The target is a ketosteroid isomerase homolog from Thiothrix.

Target sequence: MMNSIEQTLYETLHGWYEAIHLHDLQTAADMLTPDFRIVEHTEILDKAELLARLEDGMAYGTQTSELVDFNAQSQGDFAWATLRNCEVWTPNDAEPPMDLEFVETVIFQYLDGRWLIAHYHATNTNPLPPPDTEA

Starting nanobody, numbered sequentially along the chain: QVQLVESGGGLVQAGGSLRLSCAASGSIFSTSNNGWYRQAPGKQRELVAAISPNGTTYYADSVKGRFTLSRDNAKNTVYLQMNSLKPEDTAVYYCNVFSFIQYWGQGTQVTVSS

Predicted complex (target, then binder):
Amino acid sequence: MMNSIEQTLYETLHGWYEAIHLHDLQTAADMLTPDFRIVEHTEILDKAELLARLEDGMAYGTQTSELVDFNAQSQGDFAWATLRNCEVWTPNDAEPPMDLEFVETVIFQYLDGRWLIAHYHATNTNPLPPPDTEA
Amino acid sequence: QVQLVESGGGLVQAGGSLRLSCAASGSIFSTSNNGWYRQAPGKQRELVAAISPNGTTYYADSVKGRFTLSRDNAKNTVYLQMNSLKPEDTAVYYCNVFSFIQYWGQGTQVTVSS
């Protein structure tokens, strides 16, 4: 059961994913603080760098996110959450979907009457492939 | 910074085979979807094949049974084996990796002569 602030933070993060998946980059940009940072793979990007990368992307098929085990706390104008994210990509309806799984930490900041995403870090939790590879 | 480099394109007769490679800087293929896209002259770029970190694959109907994806995580490389090639397969082939940030290679030309 989520309280009002936790529900708002959940909806903010879920909406951010929806905007990205639909290639609505203006909406995605408006949900980030000016000093936003993301840690993904081997990179740390600021807001402008992330948005440039998203602009170079292509939307193909359908992507959705299911956010589970969402747990958030807040103090003053600051909030933080941990969650699991099951990202599903369906290139077409006749094939099984492709799933990515993550655990995430997200930091939010209350600015100008709304909660914005200030920091995002995700770690992939899909099973590692075996060490041996086929020739 | 993540970089993708495709190789293995070229000119081949119809019915022939080519093997495309995409090498990445870093261990990105084990944590992201890999996609191969192609763009023929005057056409939109289309998804040809994809593989997930778990090994789940997708193939466009036009290439099913002819193209096969594989991955060598130790070499940070994915491969597209292209058999029974047709003139309609002529295109620039692009390697792509994404979770929601996308990384693209520069492309490699495949030309299939009739």
């Amino acid at each position: 059961m989520m309280n009002s602030i936790e529900q708002t933070l959940y909806e903010t993060l879920h909406g951010w994913y929806e905007a990205i998946h639909l290639h609505d980059l203006q909406t995605a940009a408006d949900m980030l603080t000016p000093d936003f940072r993301i840690v993904e793979h081997t990179e740390i990007l600021d807001k402008a760098e992330l948005l440039a990368r998203l602009e170079d992307g292509m939307a193909y098929g359908t992507q959705t996110s299911e956010l589970v085990d969402f747990n958030a706390q807040s103090q003053g104008d600051f909030a933080w959450a941990t969650l699991r994210n099951c990202e599903v990509w369906t290139p077409n309806d006749a094939e099984p979907p492709m799933d990515l799984e993550f655990v995430e930490t997200v930091i939010f900041q209350y600015l100008d009457g709304r909660w914005l995403i200030a920091h995002y870090h995700a770690t992939n939790t899909n099973p590692l492939p075996p060490p041996d590879t086929e020739a | 910074q993540v970089q993708l480099v495709e190789s293995g394109g070229g000119l081949v007769q119809a019915g022939g085979s080519l093997r495309l490679s995409c090498a990445a800087s870093g261990s990105i293929f084990s944590t992201s979807n890999n996609g191969w896209y192609r763009q023929a002259p005057g056409k939109q770029r289309e998804l040809v094949a994809a593989i997930s970190p778990n090994g789940t694959t997708y193939y466009a109907d036009s290439v099913k049974g002819r193209f096969t994806l594989s991955r060598d995580n130790a070499k940070n490389t994915v491969y597209l084996q292209m058999n029974s090639l047709k003139p309609e397969d002529t295109a620039v082939y692009y390697c792509n990796v994404f979770s929601f940030i996308q990384y693209w290679g520069q492309g490699t030309q495949v030309t299939v002569s009739s």

Every structure and binding outcome here is a computed prediction, and none comes from an experiment.

What happens when binder Asn33, in CDR1, is swapped to Ile?

Result: Predicted affinity holds level, and the starting design remains the incumbent. Asn33 lies against target Trp89 and Leu100, and Ile keeps both while adding Met98. A nonpolar side chain looks suited to this patch, but the extra contact brings no clear benefit.

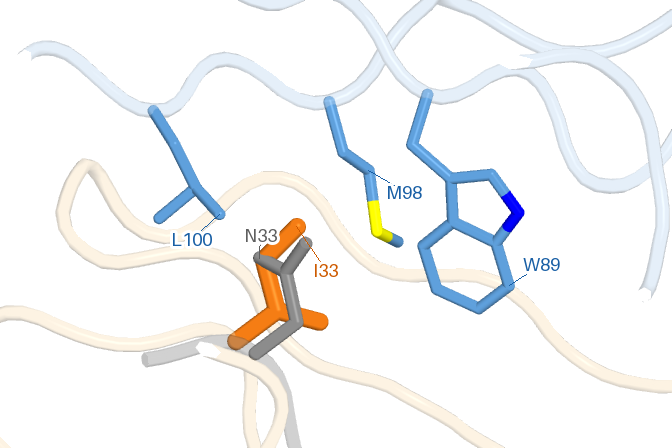
Asn33 to Ile, with the old side chain in gray, the new one in orange and target Trp89, Met98 and Leu100 in blue. Throughout, dashed lines are the polar contacts of just the one model drawn; the discussion ignores those that don't recur across predictions.

How does Gln102 to His, in the binder's CDR3, fare?

Result: Predicted affinity falls sharply. Gln102 touches target Gly57 and hydrogen bonds to the backbone of Met58. His keeps Gly57 and reaches target Trp89, but that bond disappears and the nanobody settles differently, either of which may contribute to the loss.

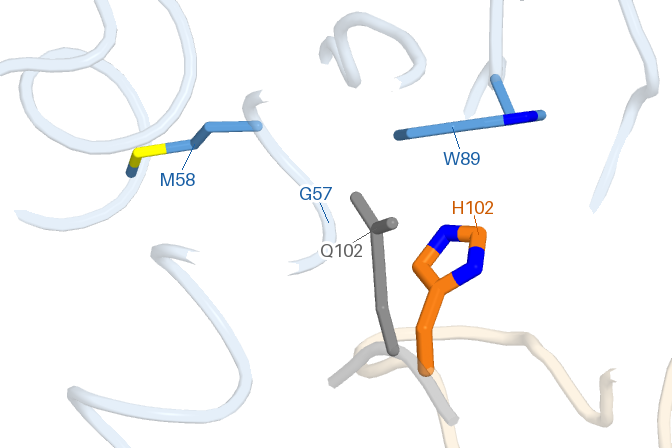
Gln102 to His, with target Gly57, Met58 and Trp89.

Suppose the binder takes Ala50 to Val together with Tyr103 to Asn?

Result: Predicted affinity drops steeply. In the incumbent, Ala50 sits against target Trp89 and Met98, and Tyr103 against target Arg53. The variant cannot be placed reliably on the target, so there are no new contacts to inspect, and the pair alone cannot tell us which swap is responsible.

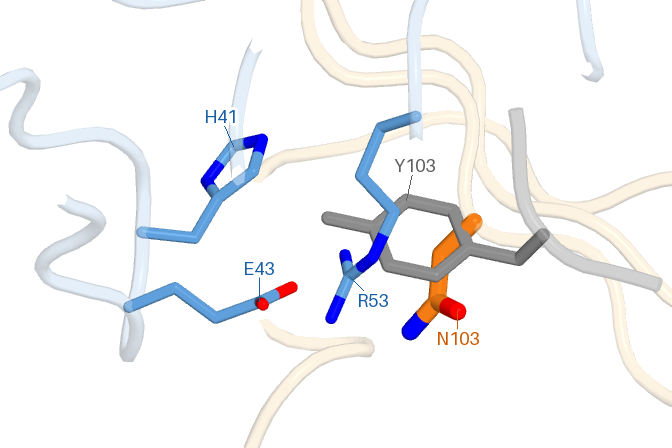
Tyr103 to Asn, with target His41, Glu43 and Arg53.

What does Phe100 to Ile do in CDR3?

Result: Predicted affinity falls. The binder's Phe100 occupies a hydrophobic pocket formed by target Trp16, Tyr17, Ile20 and Ile38. Ile gives up Trp16, though it gains target Tyr120 and a backbone hydrogen bond to Glu40. A broad aromatic ring probably fills this space better than a smaller, branched side chain.

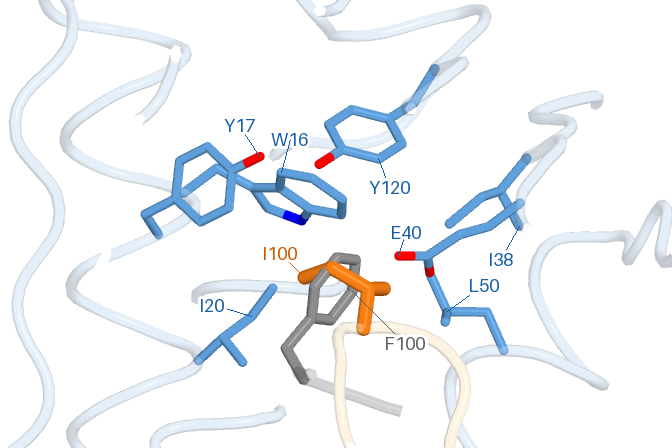
Phe100 to Ile, with target residues including Trp16, Tyr17, Ile20 and Ile38.

And Phe100 to Leu, with the neighboring swap Ile101 to Val?

Result: There is a large fall in predicted affinity. Leu stays in the pocket but trades target Tyr17 for Tyr120, while Val trades target Leu50 for Leu45 and remains beside Glu40 and Arg53. Shrinking two adjacent hydrophobic side chains may loosen the fit, although their effects cannot be separated.

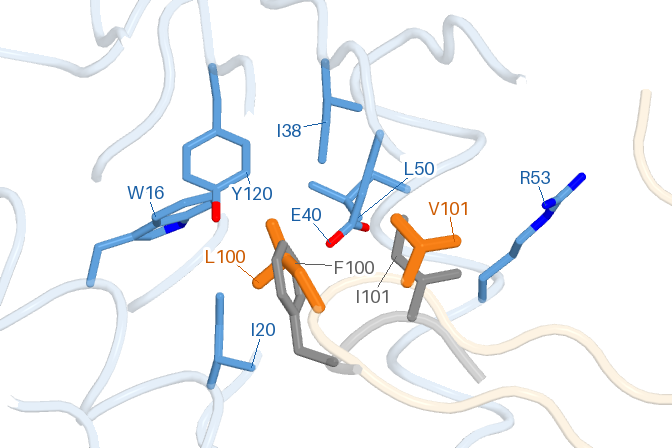
Phe100 to Leu and Ile101 to Val, with target residues including Trp16, Ile38, Glu40 and Arg53.

Turning to CDR2, what follows from Tyr58 to Val?

Result: Predicted affinity falls a long way. The binder's tyrosine lies along target Pro91, Asn92 and Glu95. Of these, Val keeps only Glu95, and it picks up Met98. It is probably too short to cover the stretch of target that the ring spans.

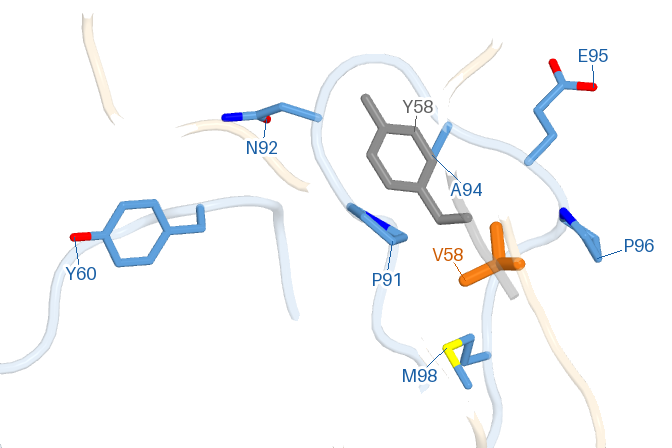
Tyr58 to Val, with target residues including Pro91, Asn92, Glu95 and Met98.

What about binder Tyr103 to Asn by itself?

Result: Predicted affinity again falls steeply. The ring that rests against target Arg53 gives way to a short amide, and no dependable bound arrangement emerges. This swap is enough to produce a loss like that of the earlier pair, which leaves the effect of Ala50 to Val unknown.

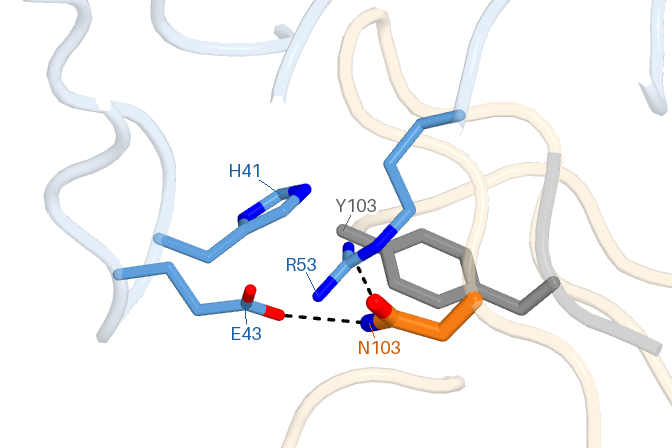
Tyr103 to Asn, beside target His41, Glu43 and Arg53.

How does Tyr103 to Phe compare with the incumbent?

Result: Here too, predicted affinity falls sharply. Phe still meets target Arg53, but the nanobody moves, and its Lys64 loses a salt bridge to target Glu95. Only a hydroxyl has been removed, so that group appears to matter, although the starting contacts show no hydrogen bond for it.

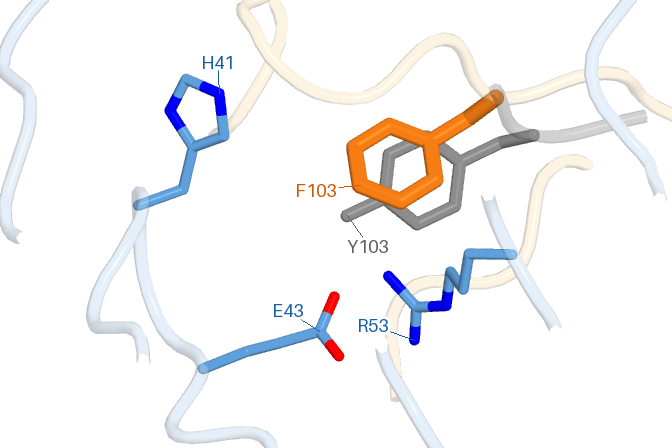
Tyr103 to Phe, with target His41, Glu43 and Arg53.

What if CDR3 takes a charge, through Phe98 to Lys?

Result: Predicted affinity rises, and this variant becomes the incumbent. Phe98 touches only target Trp89. Lys preserves that contact while adding a hydrogen bond to target Gln63 and a salt bridge to Glu87. Its hydrocarbon stem and charged tip plausibly suit a site where an aromatic ring adjoins polar groups. The nanobody also repositions, and its Phe100 gains a backbone hydrogen bond to target Glu40 and contact with target Phe102.

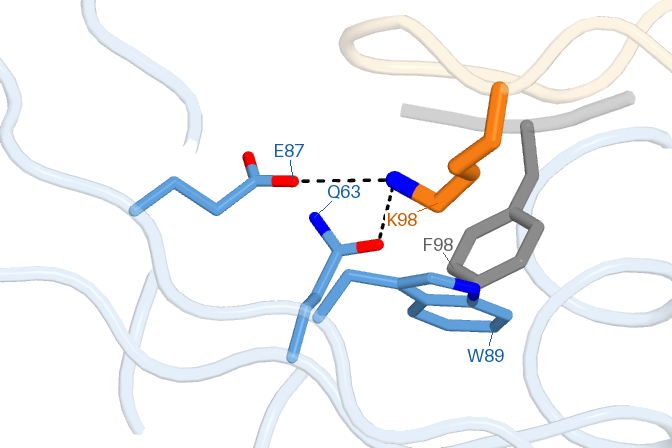
Phe98 to Lys, with target Gln63, Glu87 and Trp89.

With Lys98 in the binder, what comes of Asn33 to Ile plus Gln102 to His?

Result: Predicted affinity rises, and both swaps join Lys98 in the incumbent. Ile33 adds target Trp89 to its position's contacts with Met98 and Leu100. His102 also reaches Trp89, giving up a hydrogen bond to target Asp56 while keeping the Gly57 contact and a backbone bond to Arg53.

In the starting design, these swaps were respectively neutral and very costly. Now Gln102 has no bond to target Met58 left to lose, which may make it easier to replace. Neither swap can take the credit alone, but the pair shows how much a swap's value can depend on the surrounding sequence.

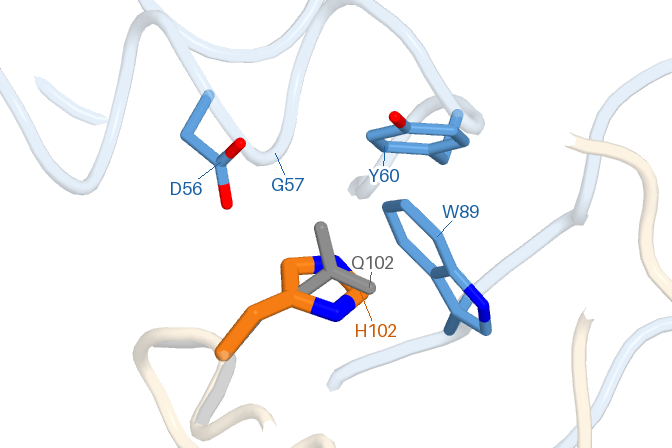
Gln102 to His, with target Asp56, Gly57, Tyr60 and Trp89.

How does CDR2 respond to Ile51 to Trp along with Asn54 to Pro?

Result: Predicted affinity falls heavily. In the incumbent, Ile51 only grazes target Met98 and Asn54 touches target Pro130, while the variant has no trustworthy placement. A bulky indole or proline's restricted backbone could distort the loop, but the contacts cannot settle this.

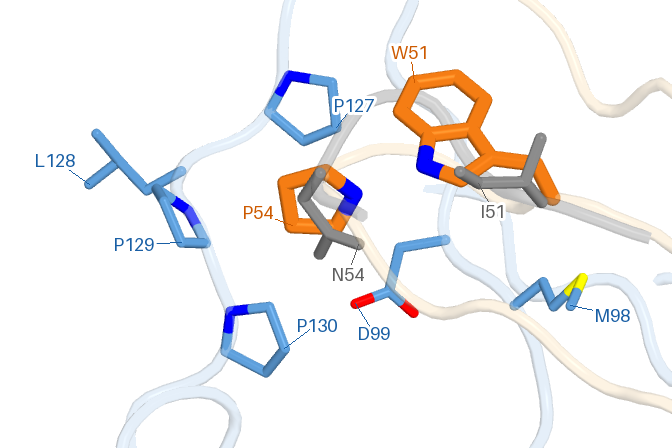
Ile51 to Trp and Asn54 to Pro, overlaid on the incumbent's pose, with target Met98, Asp99 and Pro127 through Pro130.

In CDR1, what is the effect of Ile28 to Leu?

Result: Predicted affinity is essentially unchanged, so Ile28 stays. Both side chains lean against target His41, suggesting that this contact accepts either nonpolar shape.

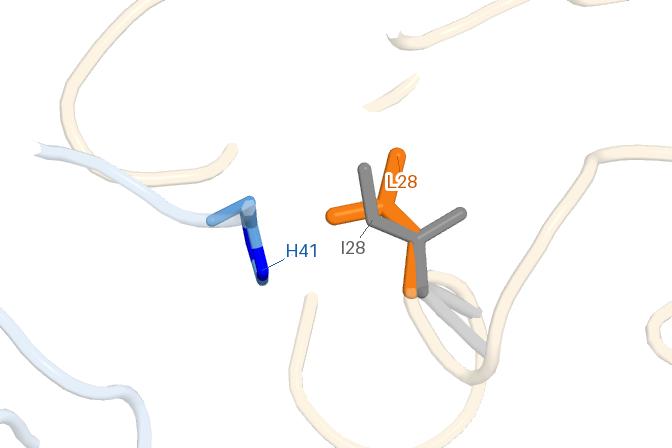
Ile28 to Leu, with target His41.

What if the binder combines Ile28 to Gln with Lys98 to Phe?

Result: Predicted affinity falls. Gln28 makes no lasting contact in place of the one with target His41. Phe98 touches target Trp89 and Leu100 but cannot bond with Gln63 or Glu87. The loss agrees with the earlier gain from lysine, though Gln28 may share the blame.

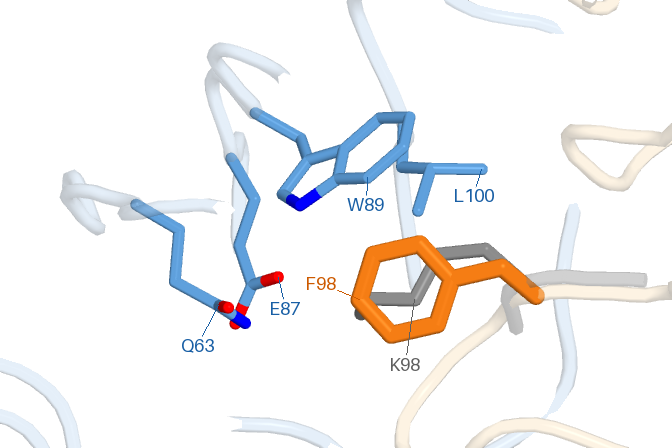
Lys98 to Phe, with target Gln63, Glu87, Trp89 and Leu100.

Where does binder Asn54 to Ser leave things?

Result: Predicted affinity hardly moves, and the incumbent stands. The shorter Ser lets go of target Pro130 at no evident cost, so that contact probably contributes little.

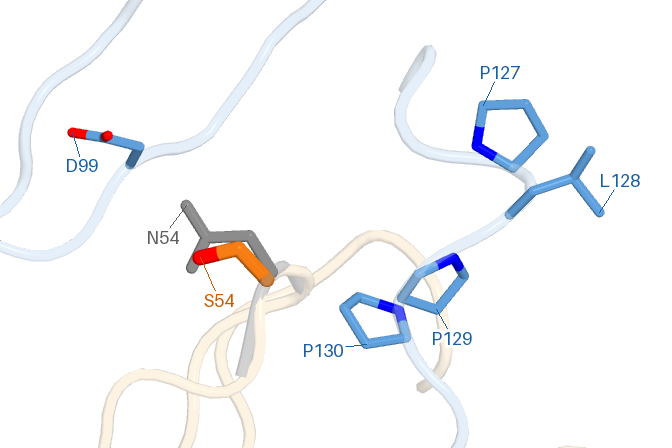
Asn54 to Ser, with target Asp99 and Pro127 through Pro130.

What do Ser32 to Arg and Phe100 to Tyr do together in the binder?

Result: Predicted affinity stays about level, and neither swap is kept. Ser32 only brushes the target, whereas Arg hydrogen bonds to target His41 and Asn124. Tyr100 remains in the pocket and hydrogen bonds to target Trp16 and Tyr17. Meanwhile, binder Val2, Lys98 and Ser99 lose bonds to target Glu43, Gln63 and His41, respectively, so the gains and losses may cancel.

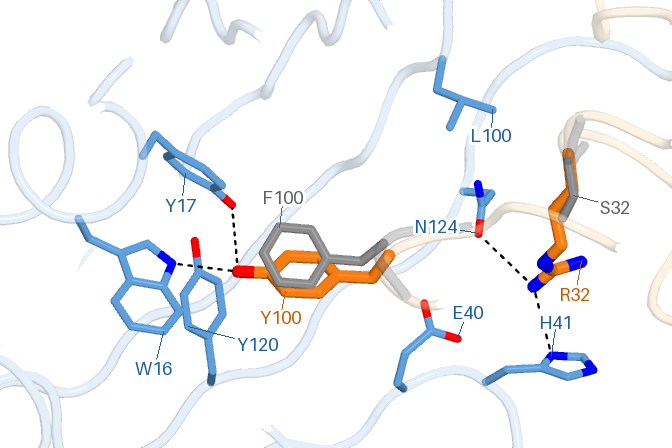
Ser32 to Arg and Phe100 to Tyr, with target residues including Trp16, Tyr17, His41 and Asn124.

And if Phe100 to Tyr is paired with Ile101 to Val?

Result: Predicted affinity falls. This time Tyr100 loses target Trp16 and makes no hydrogen bond to Tyr17. Val101 touches target Arg53 as Ile does, but binder His102 loses its backbone bond to that arginine. An unsatisfied hydroxyl or the smaller neighbor could be responsible. Both variants containing Val101 lose ground, but neither isolates it.

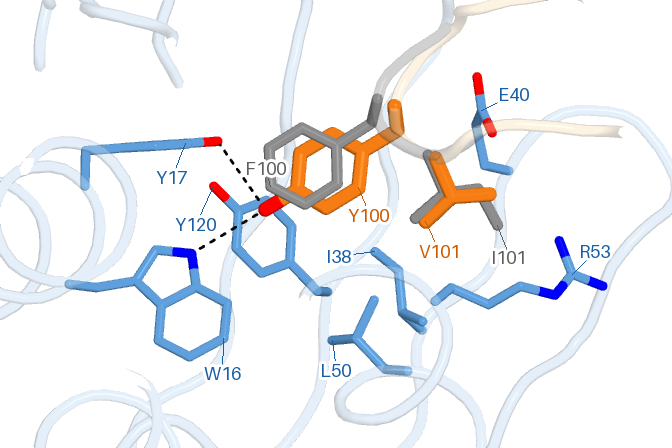
Phe100 to Tyr and Ile101 to Val, with target residues including Trp16, Tyr17, Glu40 and Arg53.

The best design overall carries Asn33 to Ile, Phe98 to Lys and Gln102 to His. Its predicted affinity is far above that of the start, and its interface is modelled with confidence.

Final sequence: QVQLVESGGGLVQAGGSLRLSCAASGSIFSTSINGWYRQAPGKQRELVAAISPNGTTYYADSVKGRFTLSRDNAKNTVYLQMNSLKPEDTAVYYCNVKSFIHYWGQGTQVTVSS

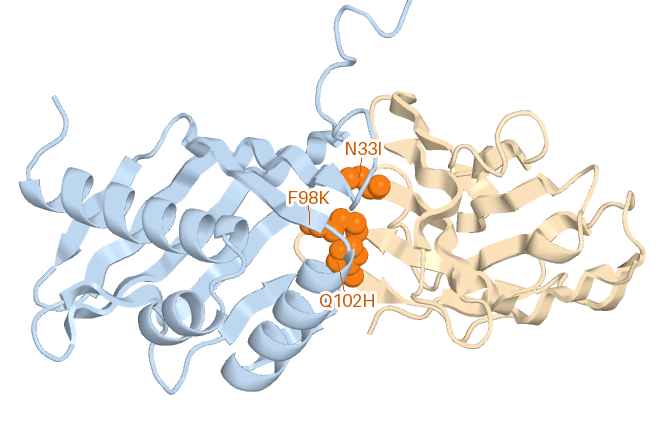
The whole final complex, with the target pale blue, the binder pale orange and the side chains that differ from the start as orange spheres.

What, then, does this target want from a binder? The predictions favor an interface centered on CDR3. At binder position 98 they favor Lys, which lies against target Trp89 while reaching Gln63 and Glu87. At position 100 they favor an aromatic ring in the pocket around target Trp16, Tyr17 and Ile38, with Phe retained and Tyr tolerated in one pairing. Position 103 does best with Tyr, whose hydrogen bond to target Glu40 in the final model may help explain why Phe is a poor substitute.

Once Lys98 is present, the predictions also favor binder Ile33 and His102 as a pair, both meeting target Trp89. In CDR2, Tyr58 is strongly preferred to Val, while binder positions 28 and 54 accept conservative swaps without benefit. The changes to avoid are replacing the binder's rings at 58, 100 or 103 with smaller side chains, removing the hydroxyl at 103, and combining Trp51 with Pro54. Shortening Ile101 also deserves caution.